Engineer: The target is a predicted PIN-domain nucleic acid-binding protein from Moorellaceae.

Target sequence: MIKENGNTQIVAVTLDSWAILAWLQGEKAGKLVKSLIAWCNGEGEILKEIQLLLGDTSEPPRLYLNLINLGEIFYILGRRQGEKAAQEVVNRLYLSPLEIIPVTEELVIRAAKLKIKYPLAYADAFAVATAQVTNSALLTGDPELKDIKEVRILWLQ

Starting minibinder sequence: MTLEELEAEVERALREIQAGPSEESIRAAARLMSELFYLHRREARDDEALRERIMRLRSDFHRVVRRYALEQFSSEEDAARFVYEVNAII

The two are predicted to dock like this:
Amino acid sequence: MIKENGNTQIVAVTLDSWAILAWLQGEKAGKLVKSLIAWCNGEGEILKEIQLLLGDTSEPPRLYLNLINLGEIFYILGRRQGEKAAQEVVNRLYLSPLEIIPVTEELVIRAAKLKIKYPLAYADAFAVATAQVTNSALLTGDPELKDIKEVRILWLQ
Amino acid sequence: MTLEELEAEVERALREIQAGPSEESIRAAARLMSELFYLHRREARDDEALRERIMRLRSDFHRVVRRYALEQFSSEEDAARFVYEVNAII
Repeated sequence: MIKENGNTQIVAVTLDSWAILAWLQGEKAGKLVKSLIAWCNGEGEILKEIQLLLGDTSEPPRLYLNLINLGEIFYILGRRQGEKAAQEVVNRLYLSPLEIIPVTEELVIRAAKLKIKYPLAYADAFAVATAQVTNSALLTGDPELKDIKEVRILWLQ
Repeated sequence: MTLEELEAEVERALREIQAGPSEESIRAAARLMSELFYLHRREARDDEALRERIMRLRSDFHRVVRRYALEQFSSEEDAARFVYEVNAII
């Protein structure tokens, strides 16, 4: 994730449900997410906005999404668009540059400790915990995460 | 097997599937990855350099699995299922 001294470079990014939904629903904040995923998929060159967010880098970062957050995306989309449409989105996410991070006992305990310390929704705690275990920055626009100190947060607008 | 030996074995398996993947060889590599993750958590969880190498190996593995799935299955549903099943091994 982070190189020491001087120009810190982000080499790995975890996305939460907020970030993915912003992208999938065509929200303004989602344009940066779309461009990041496209760049990681070998489609075009890095945008200036992504360079500002990640630091000077010539290589796309590793991208992560926790399985709990995937499930959250599924039910939110399922309620709005039906289960068939939600499944098609989940299939595309599995085939994307995003690595889907499983729920391990270690991750559950880390998420639980975060909930002790902060008034987090459970899915948010898993997103932070995923960034911890993958040594990645968390890309989100969710203001409920503003006080989190355990990981570097990259803010979407 | 030591962490170093297991890491090397994972690296060899990854190089082999990068050169010519099959469902069997991908699943075998996933099982080695699973063992490496488990042993790292048990013996060296505070070793940040090793964690970074392991995460890089995982990323390279994901790239091979995605490519294989997209090339070998006729539907997105079947391709995604393969990726999901491989991830579940890890």

Analyst: Every structure and outcome here comes from computation rather than measurement.

Engineer: What does M55Q, in the binder's third helix, do?

Analyst: It is predicted to impair binding. Methionine only grazes target R62, Y64 and T134, whereas glutamine rests on T134 and hydrogen-bonds to the backbone of V133. The site may disfavor a polar group even when it finds a partner. The starting design remains the current lead.

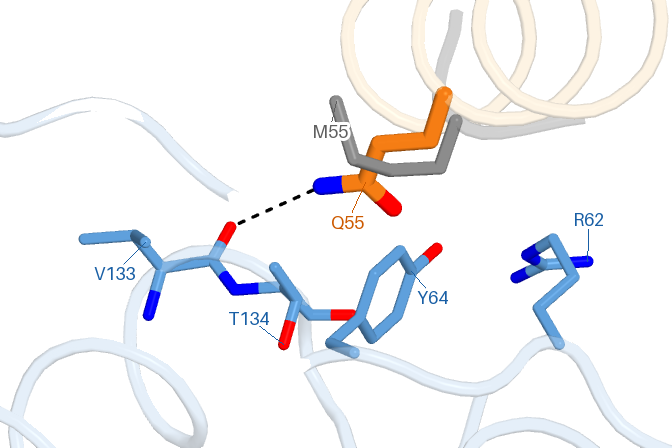
M55Q is shown with the old side chain in gray, the new one in orange, and target R62, Y64, V133 and T134 in blue. Only one of the repeated predictions is pictured each time, with dashes for its possible hydrogen bonds; only those that persist from model to model count as bonds in the text.

Engineer: And V83L, in the fourth helix?

Analyst: The predicted effect is negative. Valine sits against target Y94, and leucine reaches L95 as well, but binder H62 loses its hydrogen bond to the target's S96 backbone. The extra bulk may nudge the binder out of position.

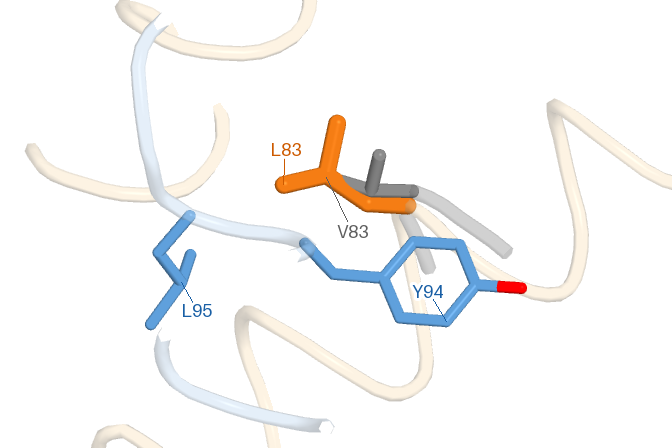
V83L is shown beside target Y94 and L95.

Engineer: How does A79V, a turn earlier, fare?

Analyst: It is predicted to be strongly deleterious. Alanine nestles against target L95, while the mutant cannot be placed reliably on the target, leaving no new contacts to interpret. There may be too little room for a branched side chain.

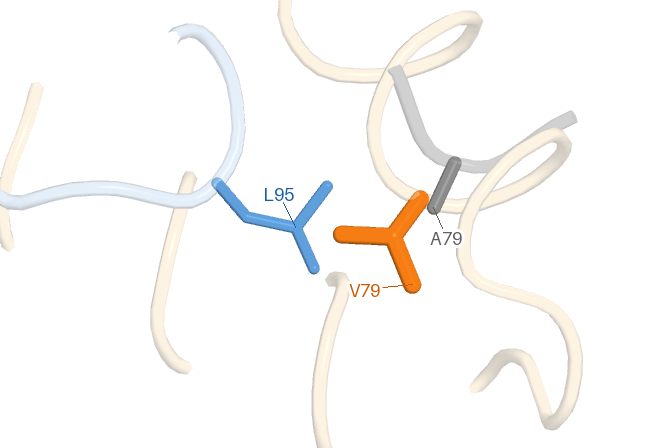
A79V appears with target L95.

Engineer: What about L70I, in the third helix?

Analyst: This mutation is predicted to be neutral. Leucine lies against target L95, which isoleucine hardly reaches, so loosening that contact seems tolerable. Neutral mutations, like deleterious ones, are not carried forward.

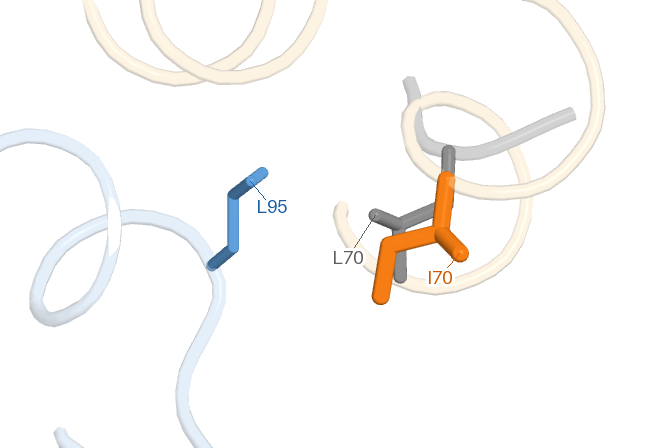
Target L95 is drawn alongside L70I.

Engineer: And H62S, on the same helix?

Analyst: It is predicted to be deleterious. Histidine hydrogen-bonds to the backbone of target S96 and L98 and rests on E99, while serine only grazes E99. Binder S59 and R66 also lose hydrogen bonds to target E99 and the L95 backbone, respectively. Serine is probably too short to support this network.

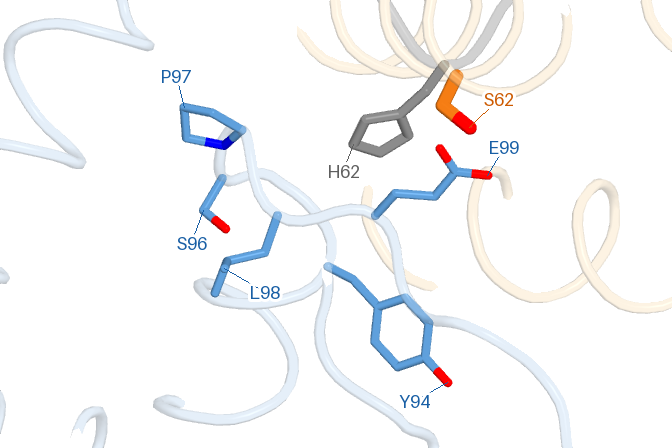
H62S is shown with target S96, P97, L98 and E99.

Engineer: What happens with R56F, also in that helix?

Analyst: Predicted binding is essentially unchanged. Arginine puts a positive charge near that of target R62, and phenylalanine packs against R62 instead. Removing a repulsion might be expected to help, and the contacts don't explain why it brings no gain.

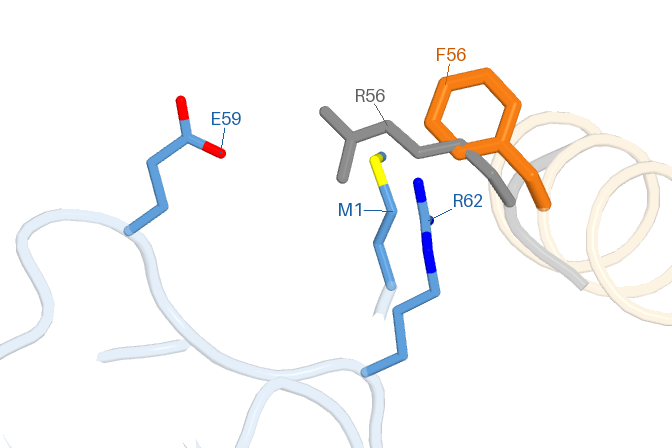
R56F is shown with target M1, E59 and R62.

Engineer: And R58V, two residues along?

Analyst: The predicted effect is neutral. Arginine forms a salt bridge with target E99, which valine merely brushes. Binder H62 loses its bond to target S96, while binder R56 is no longer close to target R62. These changes may offset one another.

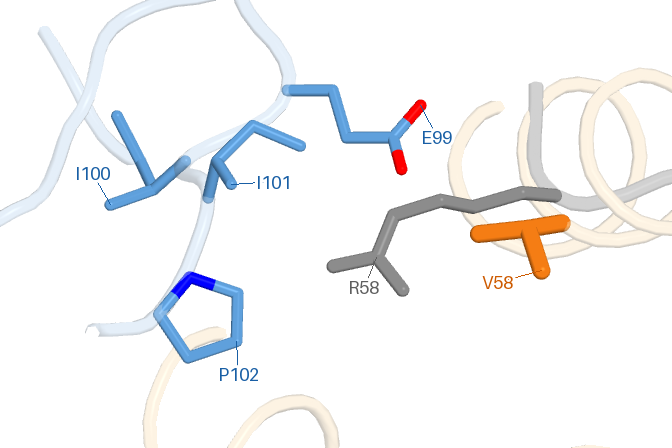
R58V appears near target E99 through P102.

Engineer: What about R58Y?

Analyst: It too is predicted to be neutral. Tyrosine trades the salt bridge for packing against target E99 and a hydrogen bond to the I100 backbone. Binder H62 gains contact with target P97 but gives up its S96 bond.

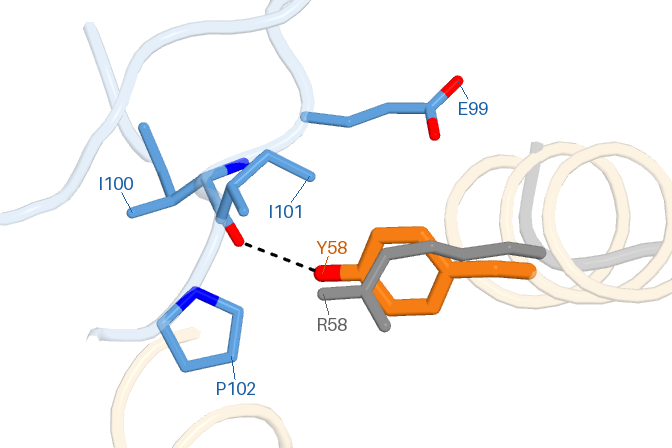
Target E99 through P102 accompany R58Y.

Engineer: And R58I?

Analyst: Again, predicted binding holds steady. Isoleucine scarcely meets target E99, and binder H62 loses its bond to target S96. Together, these mutants suggest that the salt bridge is dispensable, perhaps because water competes for its charges.

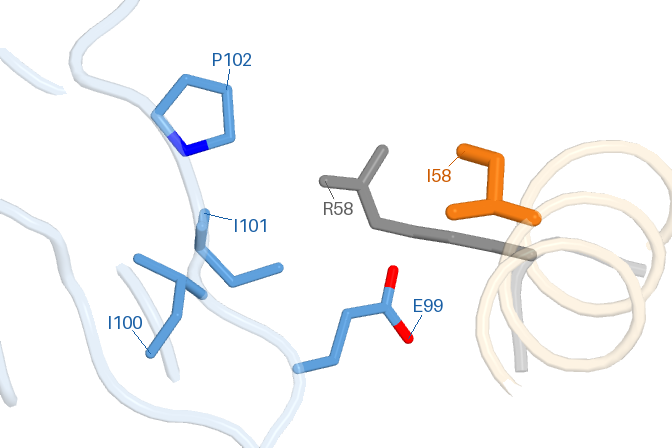
R58I is shown with target E99 through P102.

Engineer: How about E77I, in the fourth helix?

Analyst: It is predicted to be neutral. Both side chains only skim target N91, so the position seems peripheral. Binder R58 picks up contact with target I101, to no evident advantage.

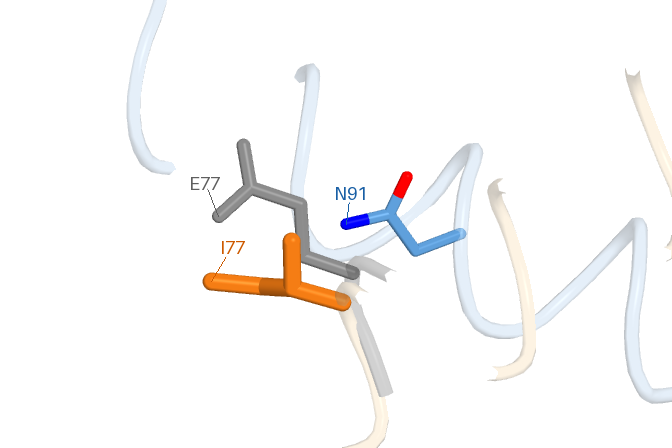
E77I is drawn next to target N91.

Engineer: Back in the third helix, what does M55F do?

Analyst: It is predicted to improve binding. Where methionine makes glancing contacts, phenylalanine settles against target V133 and T134. Binder R51 now also leans on target V133, and binder S59 hydrogen-bonds to target Y64. This patch appears to favor a broad nonpolar surface. The mutant becomes the current lead.

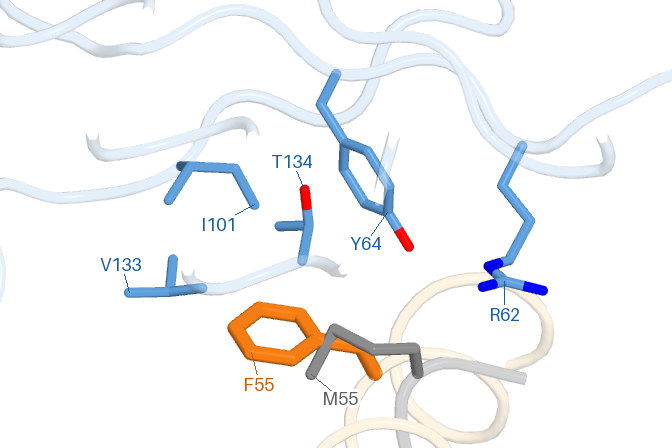
M55F is shown among target R62, Y64, I101, V133 and T134.

Engineer: What comes of adding Y84M, in the fourth helix?

Analyst: The predicted effect is positive. Both residues lie against target Y94, so the contacts alone don't explain the gain, though flexible methionine may fit that ring better. The current lead now carries M55F and Y84M.

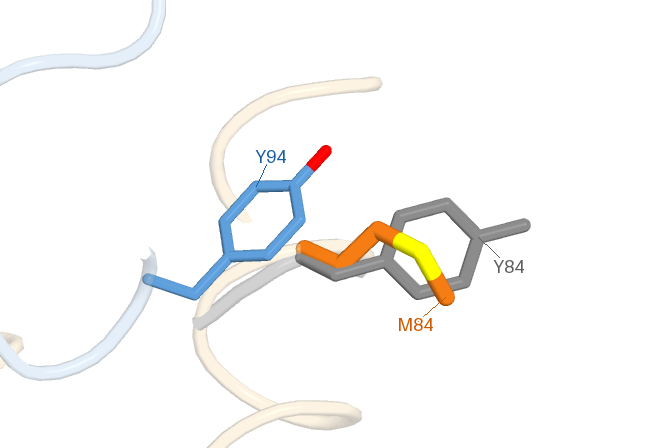
Y84M appears beside target Y94.

Engineer: And E76L, earlier in that helix?

Analyst: It is predicted to be neutral. Glutamate contacts target L95, and leucine adds R92, which seems to contribute little.

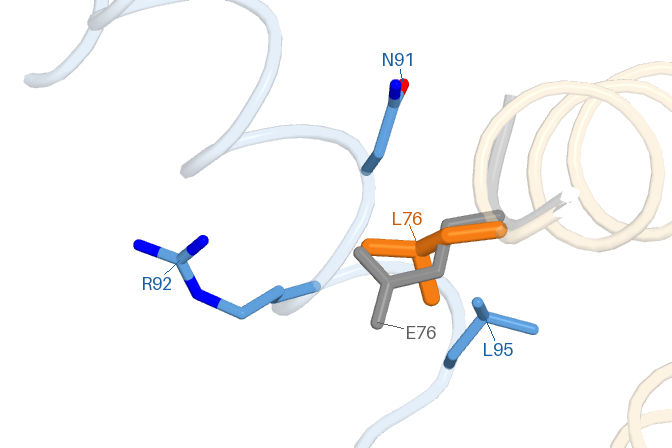
E76L is shown with target N91, R92 and L95.

Engineer: What does F55R do?

Analyst: It is predicted to impair binding. Arginine keeps phenylalanine's contact with target T134 and hydrogen-bonds to the V133 and T134 backbone, but no longer packs against V133. Binder E48 gains a bond to target N135, and binder R51 escapes the like charge of target R110. Even so, nonpolar packing seems worth more here, consistent with the glutamine result.

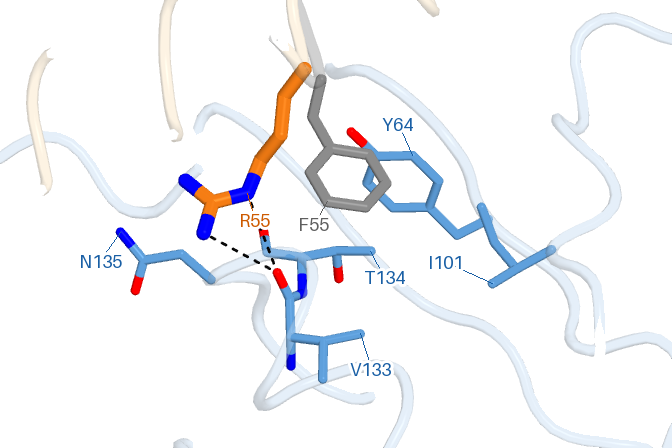
F55R appears with target V133, T134 and N135.

Engineer: How does A79S, in the fourth helix, fare?

Analyst: The predicted effect is negative. Serine keeps alanine's contact with target L95, and binder N87 gains a hydrogen bond to the target's I100 backbone. A hydroxyl probably suits this nonpolar spot poorly.

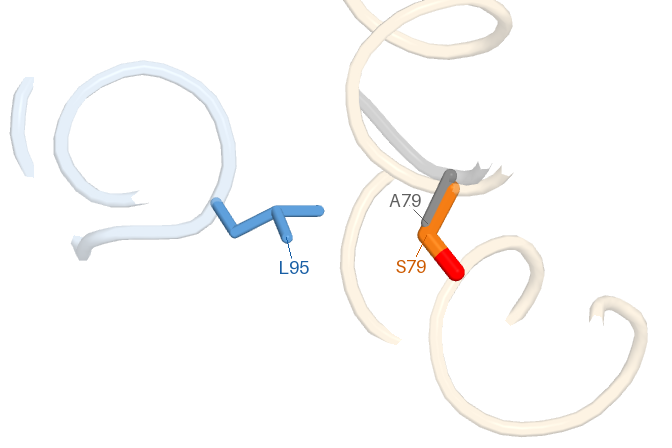
A79S is drawn with target L95.

Engineer: And A79L?

Analyst: It is predicted to impair binding severely. Leucine still meets target L95, but binder L70 and A80 lose their packing there, suggesting that its bulk wedges the surfaces apart.

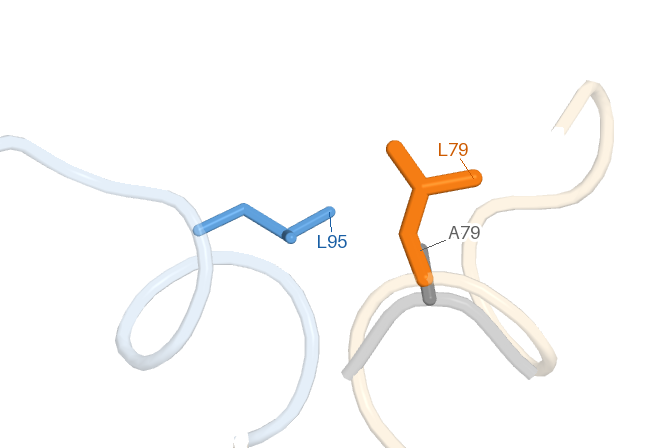
A79L is shown beside target L95.

Engineer: Which design is best overall?

Analyst: The one carrying M55F and Y84M, predicted to bind far better than the start: MTLEELEAEVERALREIQAGPSEESIRAAARLMSELFYLHRREARDDEALRERIFRLRSDFHRVVRRYALEQFSSEEDAARFVMEVNAII

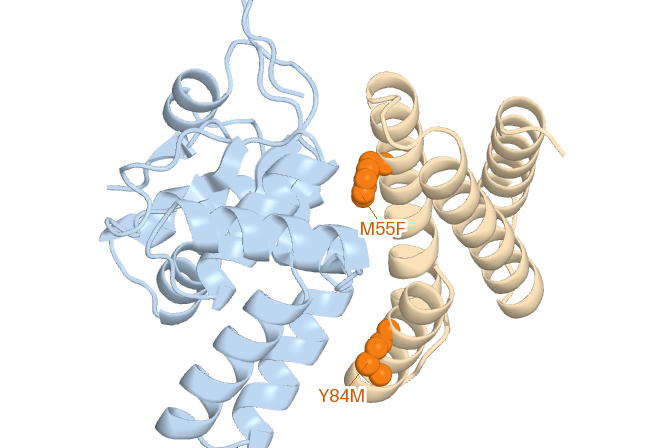
The final complex has the target in pale blue, the binder in pale orange, and the M55F and Y84M side chains as orange spheres.

Engineer: What does this target want from a binder?

Analyst: The predictions favor close nonpolar packing, with binder F55 on target V133 and T134, binder V83 and M84 on target Y94, and a small binder A79 on target L95. They also favor binder H62, which reaches the backbone of the target's S96 to L98 loop. Binder R66 bonds there too, though no mutant tests it. Binder positions 56, 58, 70, 76 and 77 tolerate the substitutions tried. The predictions argue against polar residues at 55, shortening 62, enlarging 83, and polarity or, above all, bulk at 79.